Engineer: How does a nanobody grip a surface where acidic side chains, which favor water, lie among exposed hydrophobic ones? That is the problem at this site on a RecJ OB domain-containing protein from a Gemmatimonadota bacterium.

Target, possibly a single domain: MSLPDVPGRGRESLQGVDMELAAKNHKATFRVLDSMEAPHGGWFLKLRFAAGDAPTLRELKGATLLVSSPDEATSFEVKVHGFPLFGGHPSDDRLHRTGRVDLHVAVLDGNERSIGLKWKVSGPLQ

Starting nanobody: QVQLVESGGGLVQAGGSLRLSCAASGFTLGDYQANWFRRAPGKEREFVAAISQLGGFTFYTDSVQGRFTISRDHAKNTVSLQMNSLRPEDTAVYYCAAGLGGPRGNFAYWGQGTRVTVSA

Backbone model:
């Protein structure tokens, strides 16, 4: 069958290839701990980091994320408008230390959407 | 039967306090965010306060910020609005709503309202 039984290692030091493989595997996944539709539009989300490579706040600002229901039957895109200050000042250090970040997002597809507890939020998308 | 019922309205002097309560029957209020809206005579209904499903976010319209406090009690299946330092312009019918609508009130569940009158 296949002759080279390479363990699927893309970590060998080809500069462009290593960066490309790392980028392909780096989407962050968060779970929604709490949510509220904001009075002037969009949603406030309280997120817990779950998997992947945690982004910086700079990478999150203005980013597009994918929101999925827990059974993954419903998915749609949102755009990050900003970081609400309800529970503390956001920072990269706080995100890395606690796994927590609060976001204000806008739903992009023009449909009336809801975002509930335990929903998945992943990205940034490219 | 599914319903939200507000209570606690009444007549109060300016500077006084009232506590409104909203009780759900026939469904679990804790599955939804909850909002308070109010409608003054001759005006459209306006947003007053919102609380997230677990209470981790609260939000208030500017004119009540610092005077009103929204809270929820999952065990009692209720949401409350503590209204302090009341002013005559707070006079309105106050409505509780639950669901996933915005400040204009496209919510799945609505109460019939409780009247608050603040005298000068």

Analyst: All structures and outcomes here are computed predictions, not assay results. Numbering is sequential along each chain, with no antibody scheme. Initially, the binder's CDR2 loop hydrogen-bonds to target D34 and covers M36, while CDR3 reaches target P39 and S114. Each step mutates the baseline, the best binder so far.

Engineer: Binder A50 and S52 touch target M36, S52 and L54 hydrogen-bond to D34, and L54 meets L117. Is A50→I + S52→R + L54→D likely to make the binder stickier?

Analyst: No, likely far less sticky. No reliable pose emerges. Crowding near target M36 or repulsion between the new aspartate and target D34 could be responsible.

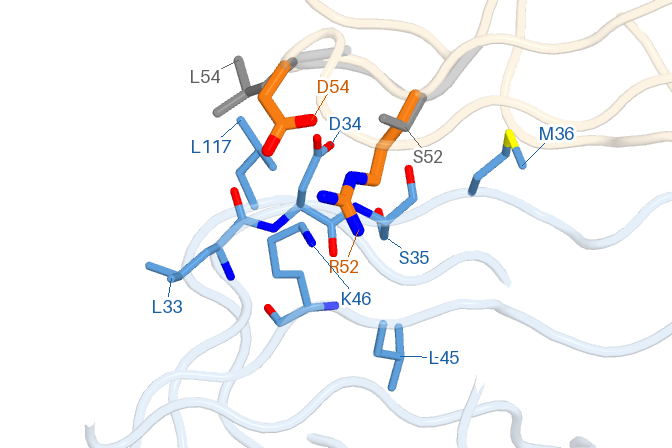
S52→R + L54→D overlaid on the earlier pose near target D34, M36 and L117, with old side chains gray, new ones orange and target residues blue. Here and below, any dashes link polar atoms that lie close in one sampled model; the description keeps to bonds found in a majority of the models.

Engineer: Binder L54 rests against target D34 and L117, and N106 grazes E112. Is the binder worse after L54→S + N106→S?

Analyst: Yes, it is predicted to bind worse. The serines hydrogen-bond to the target's L33 backbone and E112, respectively, but perhaps cannot repay the lost hydrophobic contact with L117.

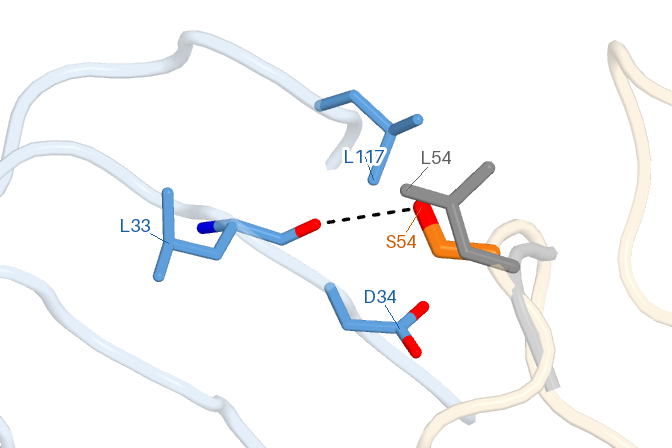
L54→S beside target L33, D34 and L117.

Engineer: Choose a label for S52→K + G55→H + G101→Y: beneficial, detrimental or neutral. Binder S52 and G55 hydrogen-bond to target D34, while G101 skims E37 and E112.

Analyst: Strongly detrimental, by prediction. The binder cannot be placed confidently. Both replacements of S52 so far are long and positive, so its small hydroxyl may suit D34 better, though neither is tested alone.

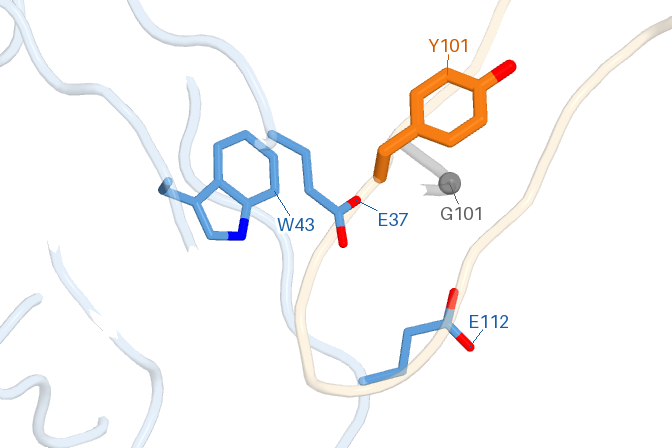
G101→Y overlaid on the earlier pose near target E37, W43 and E112.

Engineer: What does L54→K + G56→F + P103→R do to the complex? Binder L54 touches target D34 and L117, G56's backbone bonds to D34, and P103 meets P39.

Analyst: It is predicted to strengthen it, and becomes the baseline. K54 keeps leucine's contacts, F56 adds packing against target D34 and K46, and R103 hydrogen-bonds to the P39 backbone. Binder G102 and R104 also engage target E37 and E112, respectively. Extra buried surface and polar pairing may both contribute.

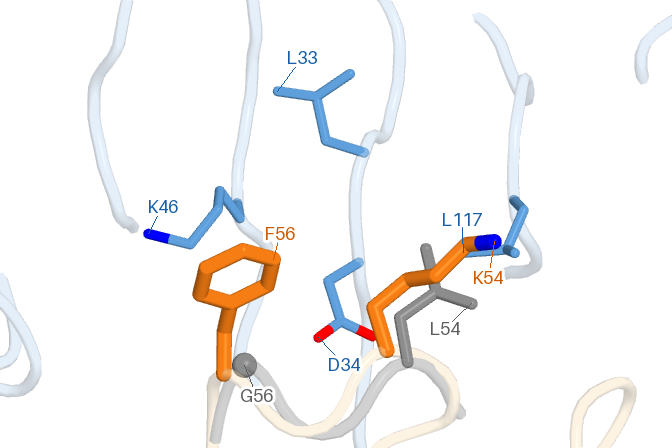
L54→K + G56→F beside target D34, K46 and L117.

Engineer: Binder F59 lies against target P39, H40 and F44, and G102's backbone bonds to E37. Is F59→I + G102→L worth it?

Analyst: Not for binding; little change is expected, so the baseline stays. I59 trades target H40 for M36, and L102 keeps the backbone bond while adding packing. Position 59 apparently tolerates a nonaromatic hydrophobe.

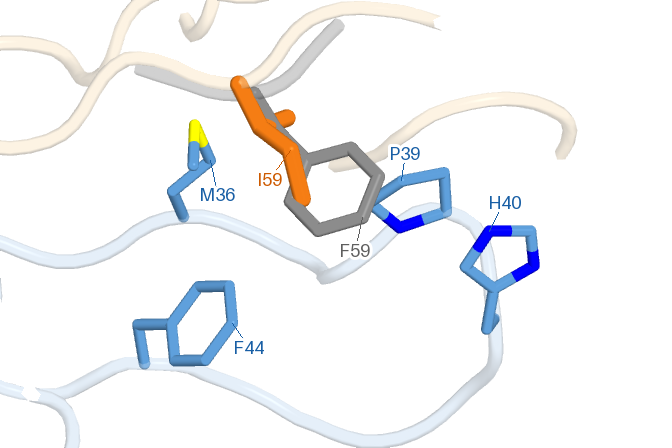
F59→I among target M36, P39, H40 and F44.

Engineer: Rate K54→L + R104→G as positive, negative or null for affinity. Binder K54 contacts target D34 and L117, and R104 forms a salt bridge with E112.

Analyst: Null, most likely, so neither is kept. Leucine makes the same contacts, and the salt bridge vanishes as binder R103's backbone picks up E112. Neither charge seems essential.

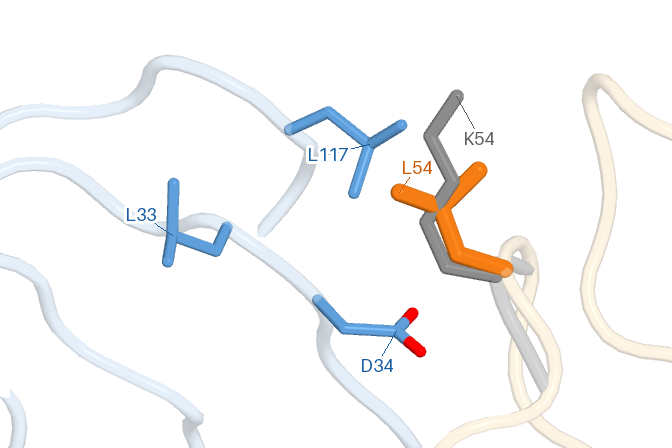
K54→L beside target L33, D34 and L117.

Engineer: Binder G55 bonds to target D34 through its backbone, and G105 has no stable partner. Is G55→T + G105→K likely to make it stickier?

Analyst: Yes, likely stickier, and both carry forward. T55 retains the bond, and K105 only brushes target E112. Charge attraction may help, but the contacts do not clearly explain the gain.

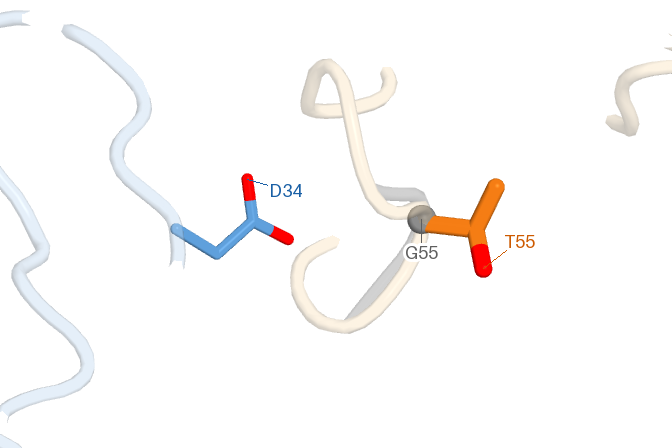
G55→T beside target D34.

Engineer: Binder G102's backbone bonds to target E37, and R104 now leans on E112. Is G102→S + R104→G worse than the baseline?

Analyst: No, predicted binding is about the same, and the baseline stands. S102 adds a hydrogen bond to E37's backbone while G104 keeps little contact with E112, possibly an even trade.

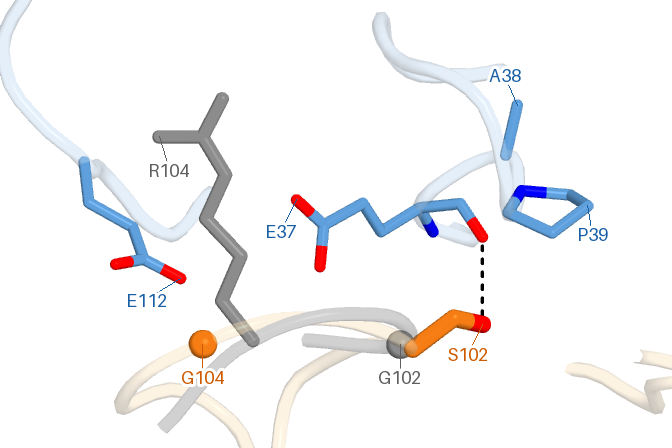
G102→S + R104→G near target E37, P39 and E112.

Engineer: Which label fits A50→Y + K105→T? Binder A50 sits against target M36, and K105 brushes E112.

Analyst: Detrimental, with a large predicted loss. There is no dependable pose. As with isoleucine earlier, position 50 may lack room for bulk, though accompanying mutations cloud both cases.

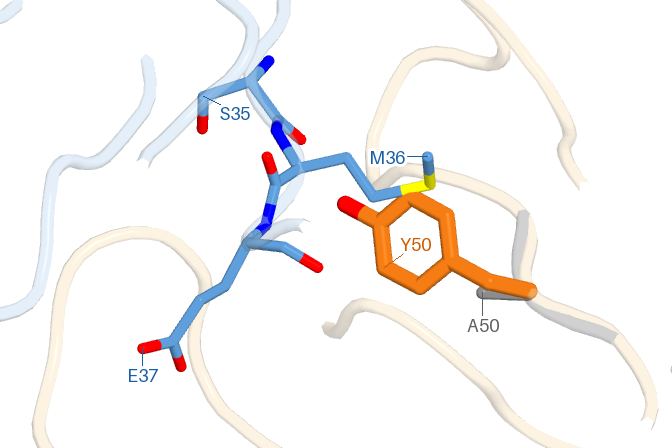
A50→Y overlaid on the earlier pose near target S35, M36 and E37.

Engineer: Binder Q33 touches target M36 and bonds to E37's backbone, while R103 now meets G41 and forms a salt bridge with E37. What does Q33→H + R103→H do to the complex?

Analyst: It weakens it greatly in the prediction. H33 keeps the M36 contact but loses the hydrogen bond, and H103 makes only glancing contacts. Histidine, shorter than arginine and mostly uncharged, probably replaces that salt bridge poorly.

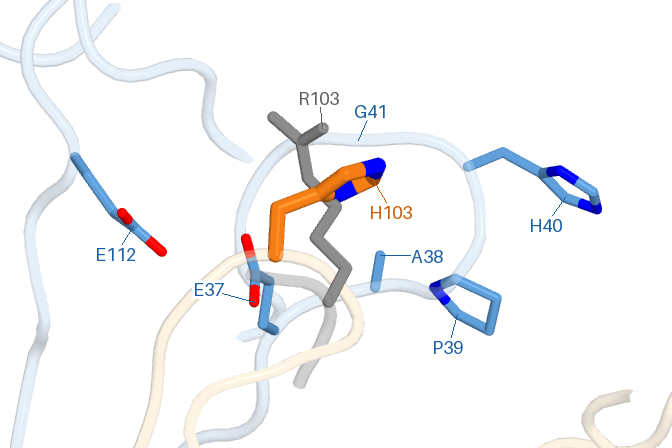
R103→H near target E37, H40 and E112.

Engineer: Is L100→R + R103→S + R104→S worth it? Binder L100 skims target W43 and S114, R103 pairs with E37, and R104 touches E112.

Analyst: Probably not; binding is predicted to fall. Neither serine holds a contact, R100 remains peripheral, and binder G102 loses its bond to target E37. Positive charge seems useful only where it reaches a partner.

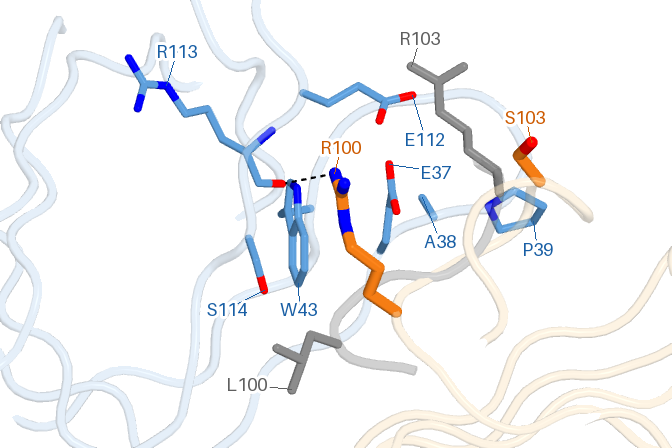
L100→R + R103→S near target E37, W43 and S114.

Engineer: Binder F59 covers target P39, H40 and F44, while N106 grazes E37 and E112. How does F59→S + N106→Y rate for affinity?

Analyst: Strongly negative, most likely. S59 reaches only P39, and Y106 finds no lasting partner. Since isoleucine is tolerated at 59, lost hydrophobic coverage is a plausible cause, though tyrosine may contribute.

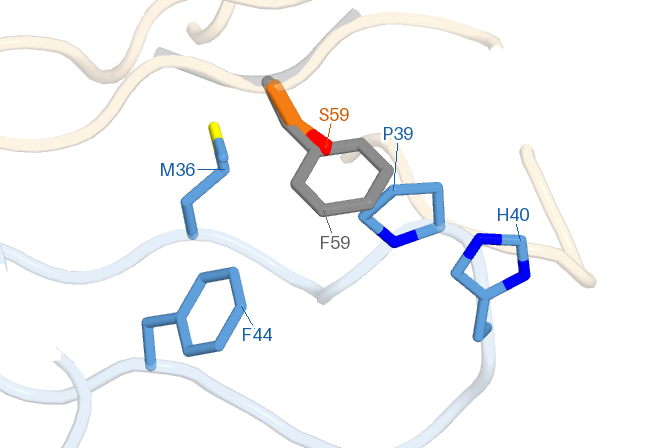
F59→S among target M36, P39, H40 and F44.

Engineer: Binder F57 nestles among target D34, S35, M36, F44, L45, K46, F86 and D102. Binder G101 skims target E37 and W43. Is F57→N + G101→R likely to be stickier?

Analyst: No, likely much less sticky. With no trustworthy pose, the reason is uncertain, but a small polar amide probably cannot fill the ring's largely hydrophobic niche.

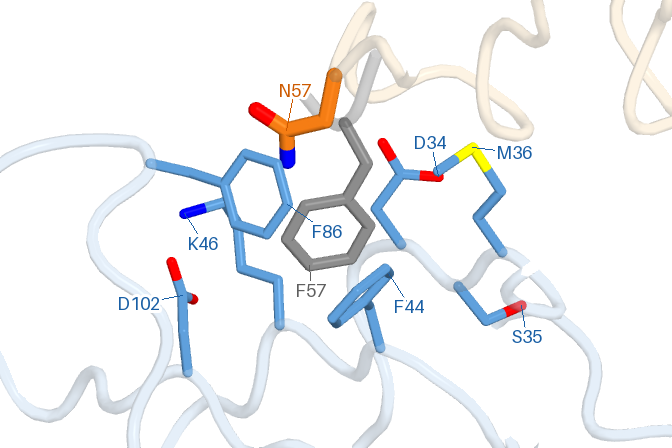
F57→N overlaid on the earlier pose near target M36, F44, K46 and F86.

Engineer: Is the binder worse after F57→L + L100→S? That replaces the same ring, plus the leucine grazing target W43 and S114.

Analyst: Yes, modelled binding is worse. L57 keeps most contacts but loses target L45 and D102, while S100 just reaches E37. Leucine seems only a partial substitute for the larger ring.

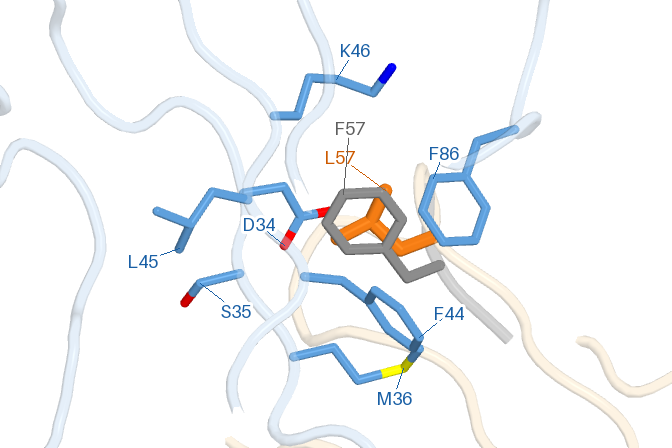
F57→L among target M36, F44, L45 and F86.

Engineer: Binder R104 leans on target E112, and F107 has no persistent target contact. Which label fits R104→G + F107→I?

Analyst: Beneficial, by prediction, and both are kept. Neither new residue makes much contact, but binder L100 settles against target S114, K105's backbone bonds to E112, and N106 bonds to R113's backbone. CDR3 may be repositioning. R104→G appears in two neutral steps, which hints at F107→I or the pairing without isolating either.

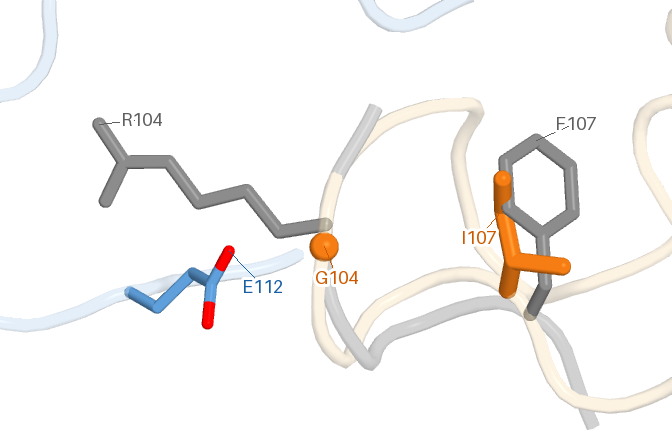
R104→G + F107→I with target E112.

Engineer: Which design is best overall?

Analyst: The one carrying L54→K + G55→T + G56→F + P103→R + R104→G + G105→K + F107→I. It is predicted to bind far better than the start, with a confidently modelled interface.

Its sequence: QVQLVESGGGLVQAGGSLRLSCAASGFTLGDYQANWFRRAPGKEREFVAAISQKTFFTFYTDSVQGRFTISRDHAKNTVSLQMNSLRPEDTAVYYCAAGLGGRGKNIAYWGQGTRVTVSA

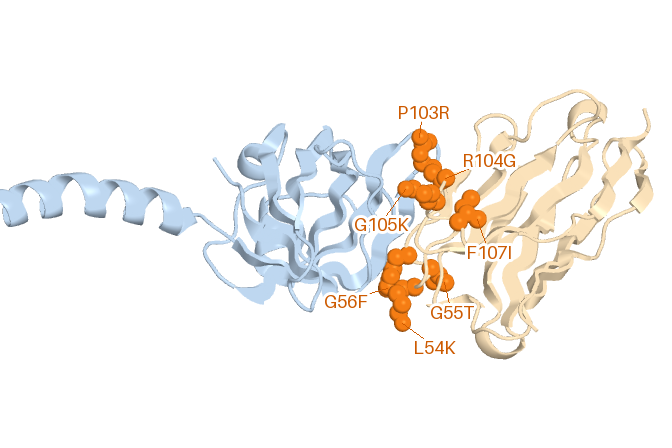
The final complex, with the target pale blue, the binder pale orange and side chains that differ from the start as orange spheres.

Engineer: What does this target want from a binder?

Analyst: The predictions favor a CDR2 that surrounds target D34 with backbone hydrogen bonds and the small hydroxyl of S52. Alongside, they favor binder F57 against target M36, F44 and F86, a sizable hydrophobe at 59 over P39, and leucine or lysine at 54 to reach L117. Binder F56 adds coverage of target K46. Toward target E37 and E112, they favor binder Q33, a long positive side chain at 103, and CDR3 backbone hydrogen bonds.

They disfavor bulk at binder positions 50 and 52, small polar residues at 54, 57 and 59, and histidine or serine at 103. Because every step combines mutations, each of these preferences remains an inference.